# Swaps in an antibody Fv against pyrimidine dimer DNA glycosylase/endonuclease V

The target is pyrimidine dimer DNA glycosylase/endonuclease V from Methanonatronarchaeaceae.

Target sequence: MRMWMVDPELMCMQHILGEHREIHALVGSIKRTKPSYEGCERHRNNLVGLARDGFIELKSLKKRHEELAKYFKNHSSPIEEVPSLEFLPKEVKIAKVDRGKAIQDLVDRPESCRPEGGCRDKILE

Starting Fv, numbered sequentially along each chain: VH: QVQLQESGPGLVKPSETLSLTCAVSGYTNLEKVSLGWIRQPPGKGLEWIGSILLAVFIGYNPSLKSRVTISVDTSKNQFSLKLSSVTAADTAVYYCAGRVIRKKKSKNWGQGTLVTVSS VL: QSVLTQPPSVSAAPGQKVTISCSGSSSNMGDRNVSWYQQLPGTAPKLLIYDNNKRTSGIPDRFSGSKSGTSATLGITGLQTGDEADYYCGTTSDKFQPVFGGGTKLEIK

Modelled complex:
């Protein structure tokens, strides 16, 4: 699970759709951090790992979802409220995406785009 | 139009660090621009030194990478170059250049500043 | 080392035309768009042509560009003495490395 936090105008449609899907998955993962959820500790630990890798920015979920949704022909499912982060460490609550790493990964992995190199070409052009 | 102005010392002693600043004006959102340093030794061609894209993604010329540091200060709209351990071969006119991403005709260059490396 | 190849110099009389070639590799010019820069004596380079054949604002249509595969050409017709300059081609490679040609000195005789 990862957020790119790159301007969507610089991303291919496959990465836009993928990040939108990942944001909904992150919302679900946050809900599963509640103590009442069996396996809640695994979800908390996974989110810590993603935050430490610079892959997620949970404070920006709603805003980023709204940015990505502008690129869909059909309306996407809204995110009315981001779930409480109360069961997560402070480091996860304040974590930001490493946008330099995100841009480098998009440029370096042209085979992950449709069309191939779509993000690279938009970023370099 | 992105407007660019280089500044810094015109004379640097061998083995010291060359340090230049580029003031960026005419556009305030550095998260949507590409900025680069290019140099031109007297009577010679253009050599790319390094660039910063979207305020975060930095690329360096591999031949200079071990000696070059590029940074941006978004609060001051400034873009900086440091080149360490200079020799006479680093004597050149240093340009900053920039453009708005996906608007290639916005590409513009500063007037350049000559840096001489001499004892 | 990714360097674009240009002739070192070209010359022509006022009113004539010239072309300036620029050749590269698949990684630095294959799918990459070419830009052309004019550097008048004692001045910074100025963008003339971007995206292979598009002129910047204020550039007269006697300046033209084209690209085929890994080869590009700057054409200048109706040469004027004020066109005497160094001309550079440039690209950005697939690895985000700006690449320049060695430059072509245009002399107007």
């Amino acid at each position: 699970m990862r957020m790119w936090m790159v301007d969507p105008e610089l991303m291919c449609m496959q990465h836009i759709l993928g990040e939108h899907r990942e944001i909904h998955a992150l919302v679900g993962s946050i809900k599963r951090t509640k103590p009442s959820y069996e396996g809640c500790e695994r979800h908390r630990n996974n989110l810590v790992g993603l935050a430490r890798d610079g892959f997620i920015e949970l404070k920006s979920l709603k805003k980023r979802h709204e940015e990505l949704a502008k690129y869909f022909k059909n309306h996407s499912s809204p995110i009315e409220e981001v779930p409480s982060l109360e069961f997560l460490p402070k480091e996860v609550k304040i974590a930001k995406v490493d946008r330099g790493k995100a841009i480098q990964d998009l440029v370096d992995r042209p085979e992950s785009c449709r069309p191939e190199g779509g993000c690279r070409d938009k970023i370099l052009e | 139009q992105v407007q660019l102005q280089e500044s810094g010392p015109g004379l640097v002693k061998p083995s010291e660090t060359l340090s230049l600043t580029c003031a960026v004006s005419g556009y305030t959102n550095l998260e949507k621009v590409s900025l680069g340093w290019i140099r031109q030794p007297p009577g010679k061609g253009l050599e790319w030194i390094g660039s910063i894209l979207l305020a975060v993604f930095i690329g360096y010329n591999p031949s200079l990478k071990s000696r070059v540091t590029i940074s941006v200060d978004t609060s001051k709209n400034q873009f900086s170059l440091k080149l360490s351990s200079v020799t006479a071969a680093d004597t050149a006119v240093y340009y900053c250049a920039g453009r708005v991403i996906r608007k290639k005709k916005s590409k513009n260059w500063g007037q350049g500043t000559l840096v001489t490396v001499s004892s | 080392q990714s360097v674009l190849t240009q002739p070192p110099s070209v010359s022509a009389a006022p009113g004539q035309k010239v072309t300036i070639s620029c050749s590269g590799s698949s990684s630095n010019m294959g799918d990459r768009n070419v830009s052309w820069y004019q550097q008048l004596p004692g001045t910074a380079p100025k963008l003339l042509i971007y995206d292979n054949n598009k002129r910047t604002s204020g550039i007269p249509d006697r300046f033209s560009g084209s690209k085929s595969g890994t080869s590009a050409t700057l054409g200048i017709t109706g040469l004027q003495t004020g066109d005497e300059a160094d001309y550079y081609c440039g690209t950005t490679s697939d690895k985000f490395q700006p690449v320049f040609g060695g430059g072509t000195k245009l002399e107007i005789k």

Nothing here is measured: every structure and outcome is a computed prediction.

## Round 1: VH L53Y

Q: VH Leu53, in CDR-H2, only grazes target Ile123. Does the L53Y variant lose affinity for the target?

A: No, it gains predicted affinity and becomes the running best. VH Tyr53 rests against target Leu124. VH Phe57 also reaches that leucine and VL Phe96 meets target Arg120, although some contacts elsewhere lapse. The larger ring probably covers hydrophobic helix surface that leucine leaves open.

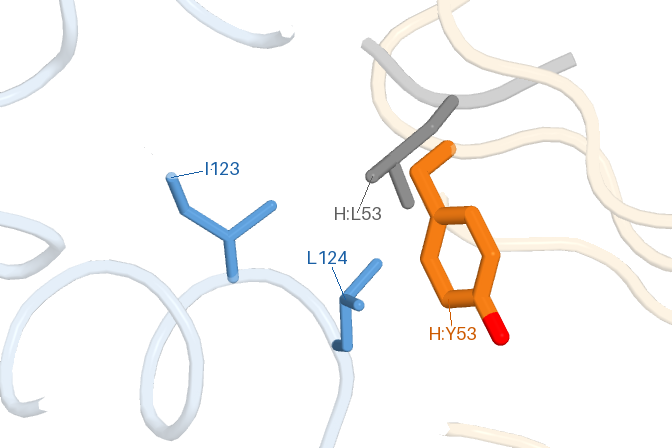
VH L53Y beside target Ile123 and Leu124, with the old side chain gray, the new one orange and target residues blue. Dashes in these pictures mark polar contacts in a single prediction; only those that persist from model to model count as bonds in the text.

## Round 2: VH I101V

Q: VH Ile101, in CDR-H3, lies against target Leu10. If we make I101V, do we lose affinity?

A: No, predicted affinity is kept, and the running best stays as it is. Valine still reaches target Leu10, so the extra carbon of isoleucine seems to matter little.

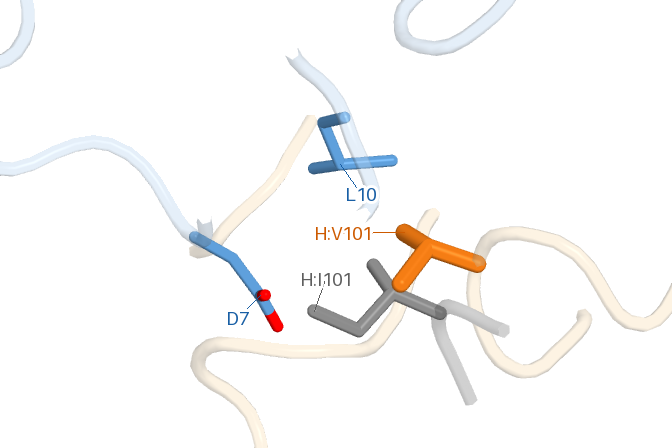
VH I101V with target Asp7 and Leu10.

## Round 3: VH Y53H/I101A/S106K and VL F96N

Q: VH Tyr53 touches target Leu124, VH Ile101 touches target Leu10, and VH Ser106 in CDR-H3 has no lasting contact. VL Phe96, in CDR-L3, covers target Arg120 and Leu124. Would you say VH Y53H/I101A/S106K with VL F96N pushes affinity up or down?

A: Down, and far down, in the prediction, so the swaps are dropped. The Fv can no longer be placed reliably on the target. Shrinking several hydrophobic side chains or making them polar may be the cause, but no single swap can be blamed.

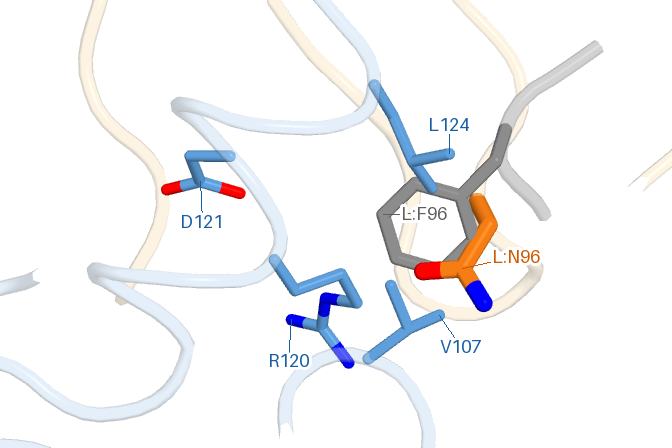
VL F96N with target Val107, Arg120, Asp121 and Leu124.

## Round 4: VH Y53Q/R99K and VL T92R/F96V

Q: VH Tyr53 and VL Phe96 share target Leu124, and the latter also meets target Arg120. VH Arg99, in CDR-H3, hydrogen-bonds to the backbone of target Glu125, a residue that VL Thr92 in CDR-L3 also touches. Does VH Y53Q/R99K with VL T92R/F96V give better affinity than the running best has?

A: No, predicted affinity is much poorer, and the variant is set aside. Its position is too uncertain to assign contacts. Removing aromatic rings while disturbing the surroundings of target Glu125 could explain this, though the effects cannot be separated.

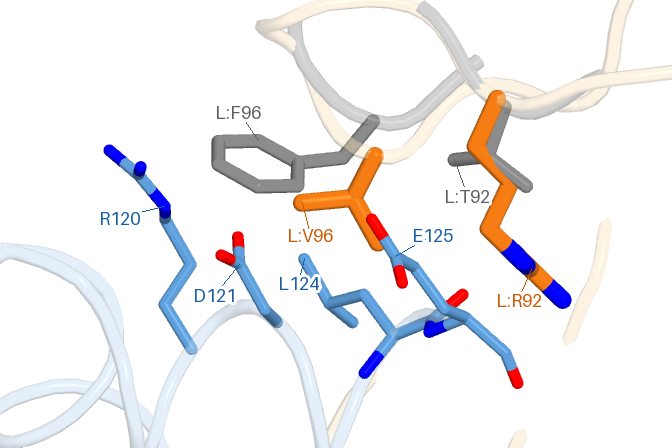
VL T92R/F96V, laid onto the earlier design's pose, with target Arg120, Asp121, Leu124 and Glu125.

## Round 5: VH Y53F/R99L

Q: VH Tyr53 leans on target Leu124, and VH Arg99 bonds to the backbone of target Glu125. Is the Y53F/R99L variant likely to gain or lose affinity?

A: Likely to lose a great deal, by the prediction, so it is not kept. No dependable binding arrangement emerges. Phenylalanine lacks the tyrosine hydroxyl, and leucine's side chain cannot donate a hydrogen bond; either loss, or both, may matter.

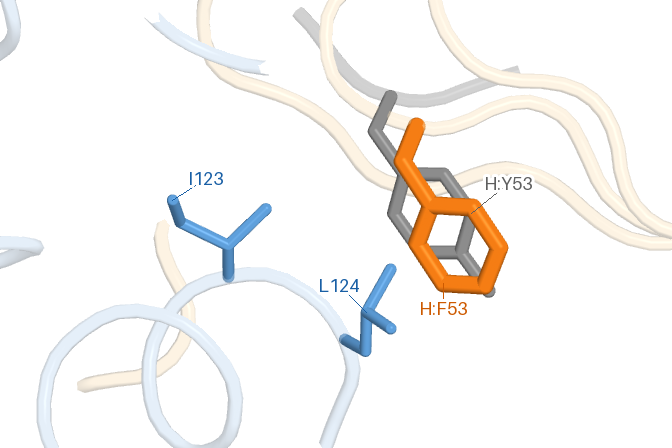
VH Y53F with target Ile123 and Leu124.

## Round 6: VH K32R/I101V

Q: VH Lys32, in CDR-H1, now only brushes target Asp7, while VH Ile101 contacts target Leu10. Does the K32R/I101V variant lose affinity?

A: No, computed affinity is preserved, and the running best is unchanged. VH Arg32 forms salt bridges with target Asp7 and Glu9, and VH Val101 stays on target Leu10. The bridges bring no evident gain, perhaps because pairing charges only just repays the cost of taking them from water.

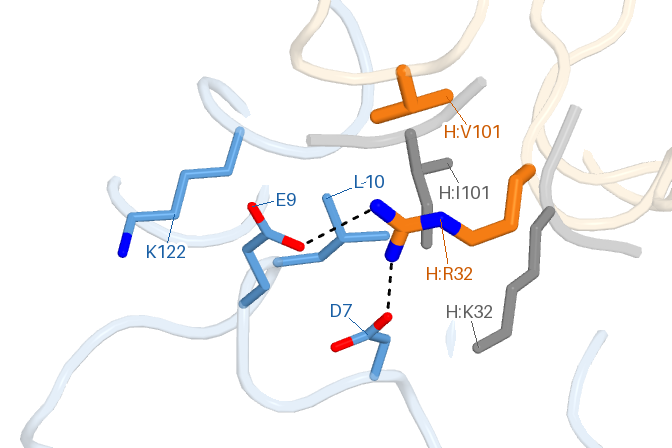
VH K32R/I101V with target Asp7, Glu9, Leu10 and Lys122.

## Round 7: VL F96T

Q: VL Phe96 sits against target Arg120 and Leu124. If we make F96T, do we lose affinity?

A: No, modelled affinity is about the same, and the running best retains phenylalanine. VL Thr96 keeps those partners and adds target Val107. Some VH contacts lost in round 1 return, while VH Phe57 leaves target Leu124. This rearrangement may make up for the missing ring.

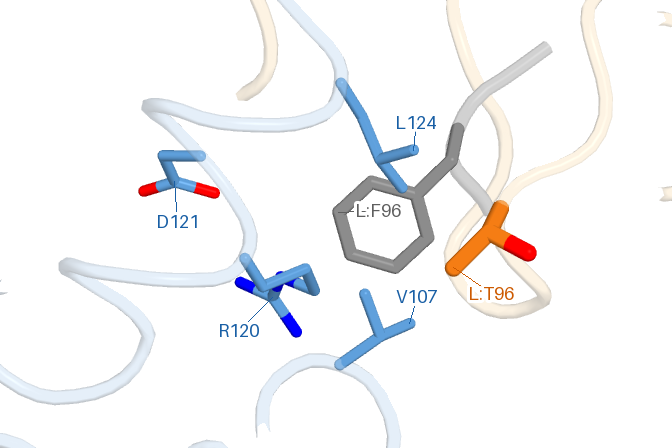
VL F96T with target Val107, Arg120, Asp121 and Leu124.

## Round 8: VH K32R/G59L

Q: VH Lys32 has only a glancing contact with target Asp7, and VH Gly59, in CDR-H2, has no regular partner. In your opinion, does K32R/G59L push affinity up or down?

A: Up, by a large predicted margin, and this becomes the running best. VH Arg32 bridges to target Asp7 and Glu9, VH Leu59 joins the cluster around target Leu124, and VH Val56 regains target Arg99. The same bridges bring no gain in round 6, which hints that the added hydrophobic cover matters, but G59L is not tried alone.

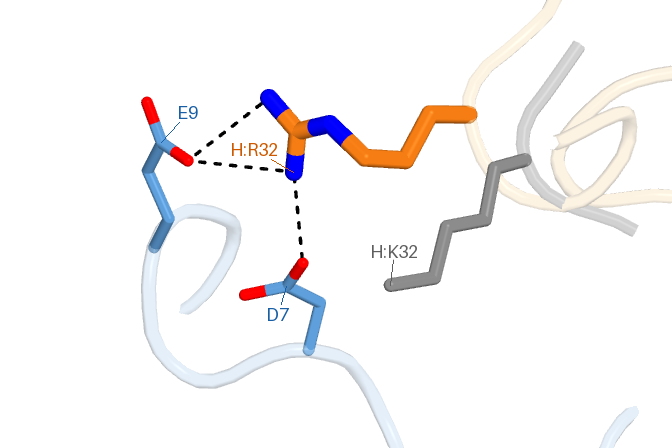
VH K32R with target Asp7 and Glu9.

## Round 9: VH F57L/L59F

Q: In CDR-H2, VH Phe57 spans target Ile103, Gln104, Val107 and Leu124, and VH Leu59 meets that same leucine. Does F57L/L59F give better affinity than the running best has?

A: No, computed affinity is far poorer, and both swaps are discarded. VH Leu57 holds only target Val107, while VH Phe59 stays on target Leu124. VH Val56 loses target Arg99, and VL Phe96 loses target Glu125. A ring at VH 59 apparently cannot replace one that spans the helical surface from VH 57.

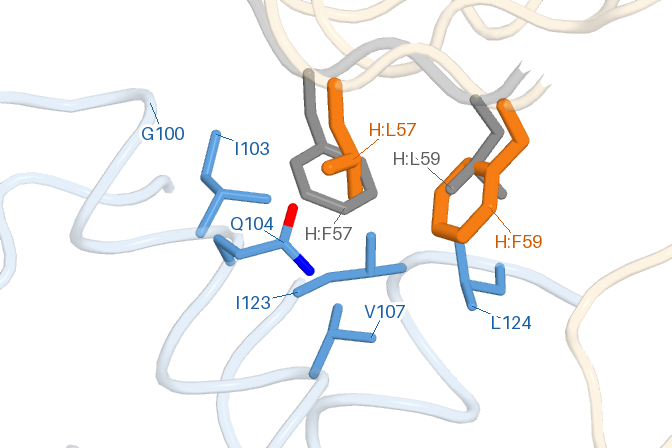
VH F57L/L59F with target Ile103, Gln104, Val107 and Leu124 among the residues drawn.

## Round 10: VH V56K and VL R32I

Q: VH Val56, in CDR-H2, nestles against target Arg99 and Gly100. VL Arg32, in CDR-L1, forms a salt bridge with target Glu125. Assess whether VH V56K with VL R32I is likely to gain or lose affinity.

A: It is predicted to lose heavily, so the running best stands. The complex has no trustworthy geometry. One swap puts positive charge near target Arg99 and the other removes a salt bridge, so either could be responsible.

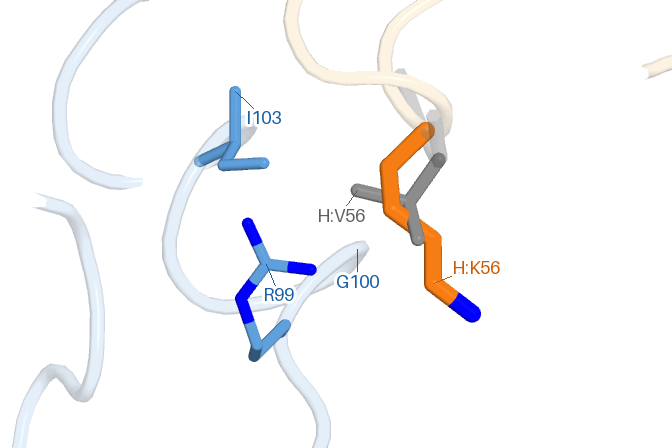
VH V56K with target Arg99, Gly100 and Ile103.

## Round 11: VH Y53R

Q: VH Tyr53 lies against target Leu124. Does the Y53R variant lose affinity?

A: Yes, much of the predicted affinity is lost, and tyrosine stays. The Fv finds no convincing placement, and here a single swap is responsible. A charged side chain is probably hard to bury beside hydrophobic target Ile123 and Leu124.

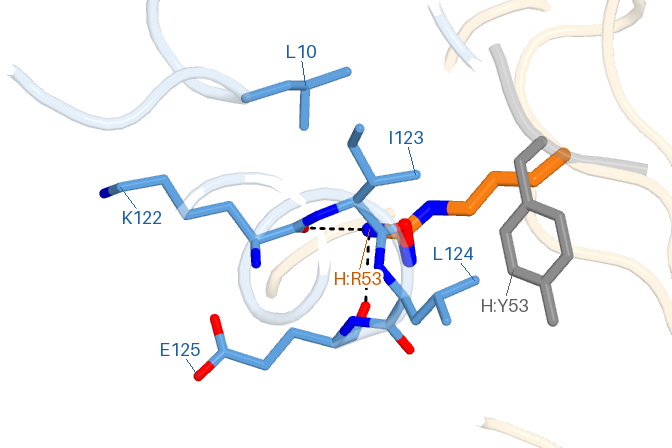
VH Y53R with target Leu10, Lys122, Ile123, Leu124 and Glu125.

## Round 12: VH I58P

Q: VH Ile58, in CDR-H2, makes no persistent contact with the target. If we make I58P, do we lose affinity?

A: No, we are predicted to gain it, and the swap enters the running best. VH Pro58 also stays off the target. Elsewhere, VH Arg102 gains target Lys122, and VH Arg32 loses its bridge to target Glu9. These contacts do not clearly explain the gain; proline may steady the backbone between VH Phe57 and Leu59.

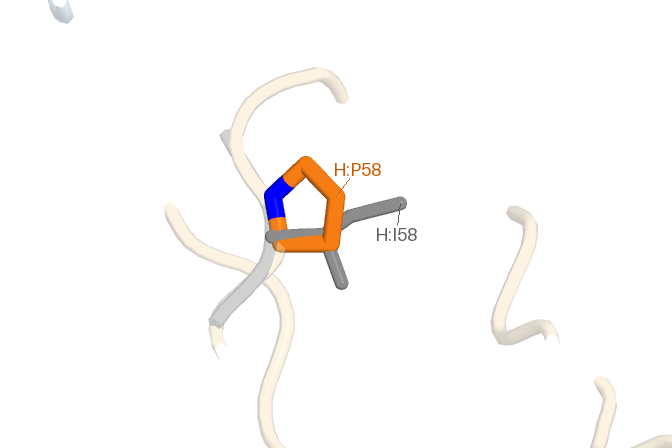
VH I58P, with no target residue near enough to draw.

## Round 13: VH L30F/E31N/R102Q and VL T92I

Q: In CDR-H1, VH Leu30 has no stable contact and VH Glu31 skims target Arg99. VH Arg102, in CDR-H3, lies against target Leu10 and Lys122, while VL Thr92 now lacks a regular partner. Do you think VH L30F/E31N/R102Q with VL T92I pushes affinity up or down?

A: Up, according to the prediction, and all four swaps are carried forward. VH Asn31 hydrogen-bonds to target Arg99, and VH Gln102 keeps target Leu10 and Lys122. VL Ile92 grazes target Leu124, and VH Phe30 remains unengaged. The new bond may help, as may removing a positive charge beside a lysine, but no swap is isolated.

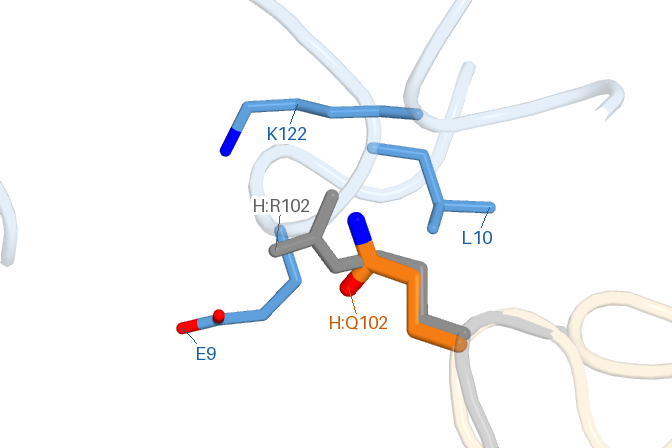
VH R102Q with target Glu9, Leu10 and Lys122.

## Round 14: VH F57L/I101V/Q102R and VL K95S

Q: VH Phe57 covers target Ile103, Gln104, Val107 and Leu124. VH Ile101 meets target Leu10 and Ile123, VH Gln102 meets target Leu10 and Lys122, and VL Lys95 in CDR-L3 has no lasting contact. Does VH F57L/I101V/Q102R with VL K95S give better affinity than the running best has?

A: No, modelled affinity is poorer, and none of the swaps is kept. VH Leu57 retains only target Ile103 and Val107, and VH Val101 only target Leu10. VH Arg102 adds a bond to the backbone of target Glu9 but brings like charge near target Lys122. VL Ser95 finds no partner. VH Leu54 gains target Ile123, but it and VH Val56 lose target Arg99. Thinner hydrophobic cover and charge repulsion may both contribute.

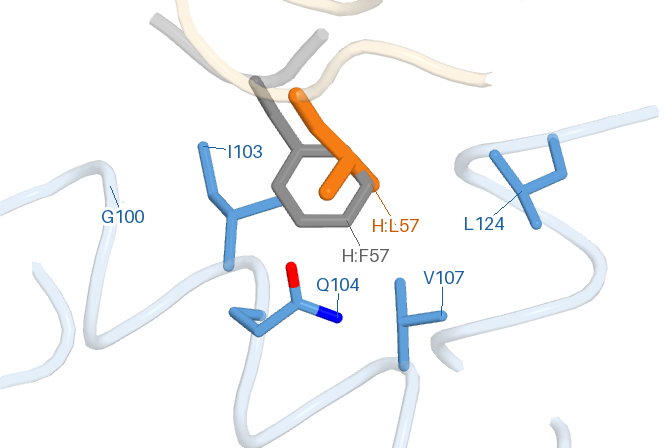
VH F57L with target Gly100, Ile103, Gln104, Val107 and Leu124.

## Round 15: VL F96T

Q: VL Phe96 now touches target Arg120, Leu124 and Glu125. In this setting, is F96T likely to gain or lose affinity?

A: Likely to lose it, the prediction says, so phenylalanine remains. VL Thr96 keeps target Arg120 and Leu124 but misses Glu125, and VH Tyr53 slips off target Ile123. New hydrogen bonds from VH Arg99 and Gln102 to the target backbone apparently fail to compensate. The same swap is neutral in round 7, so the ring's value seems to depend on its surroundings.

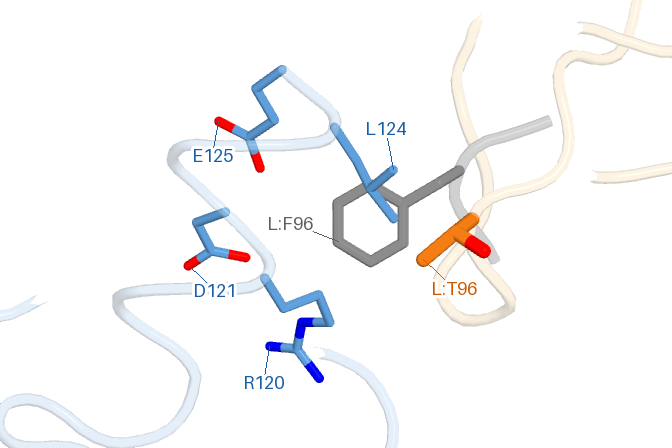
VL F96T with target Arg120, Asp121, Leu124 and Glu125.

## Round 16: VH Y53A/R99T

Q: VH Tyr53 covers target Ile123 and Leu124, and VH Arg99 bonds to the backbone of target Glu125. Does the Y53A/R99T variant lose affinity?

A: Yes, predicted affinity is lost, and the running best holds. Neither new residue keeps a consistent contact, probably because both are too short to reach. Their separate shares of the loss are unknown.

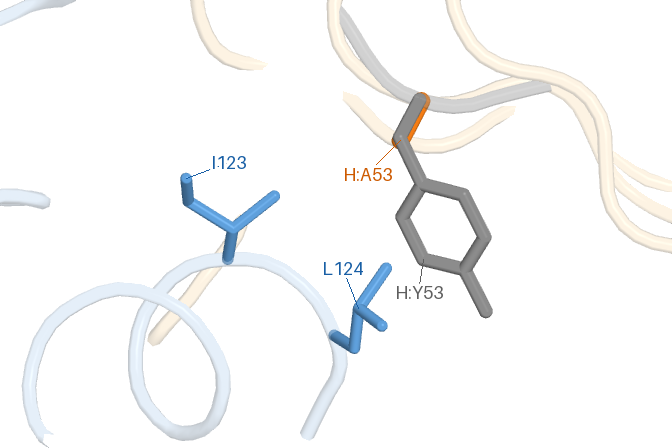
VH Y53A with target Ile123 and Leu124.

## The overall best design

The round 13 design is the best, with far better predicted affinity than the start. It carries VH L30F/E31N/K32R/L53Y/I58P/G59L/R102Q and VL T92I.

Final sequence: VH: QVQLQESGPGLVKPSETLSLTCAVSGYTNFNRVSLGWIRQPPGKGLEWIGSIYLAVFPLYNPSLKSRVTISVDTSKNQFSLKLSSVTAADTAVYYCAGRVIQKKKSKNWGQGTLVTVSS VL: QSVLTQPPSVSAAPGQKVTISCSGSSSNMGDRNVSWYQQLPGTAPKLLIYDNNKRTSGIPDRFSGSKSGTSATLGITGLQTGDEADYYCGTISDKFQPVFGGGTKLEIK

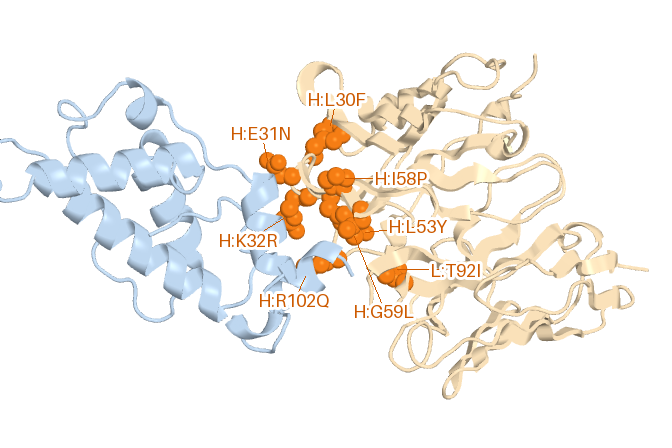
The whole final complex, with the target pale blue, the binder pale orange and side chains that differ from the start as orange spheres.

## What this target wants from a binder

The predictions favor hydrophobic cover over target Leu124 and the helical surface at target Ile103, Val107 and Ile123. CDR-H2 supplies most of it through VH Tyr53, Leu54, Phe57 and Leu59, with VH Pro58 apparently helping indirectly. In the final setting, VL 96 does better with phenylalanine than threonine. At VH 101, isoleucine or valine suits target Leu10.

Around this core, the favored design has VH Asn31 and Val56 at target Arg99, neutral VH Gln102 beside target Lys122, and VH Arg99 and VL Arg32 at target Glu125. VH Arg32 pairs with target Asp7, though added salt bridges there show no clear benefit of their own.

The predictions argue most directly against arginine at VH 53. Combined swaps also caution against shrinking VH Tyr53 or Phe57, placing positive charge near target Arg99 or Lys122, and removing the arginines that hold target Glu125.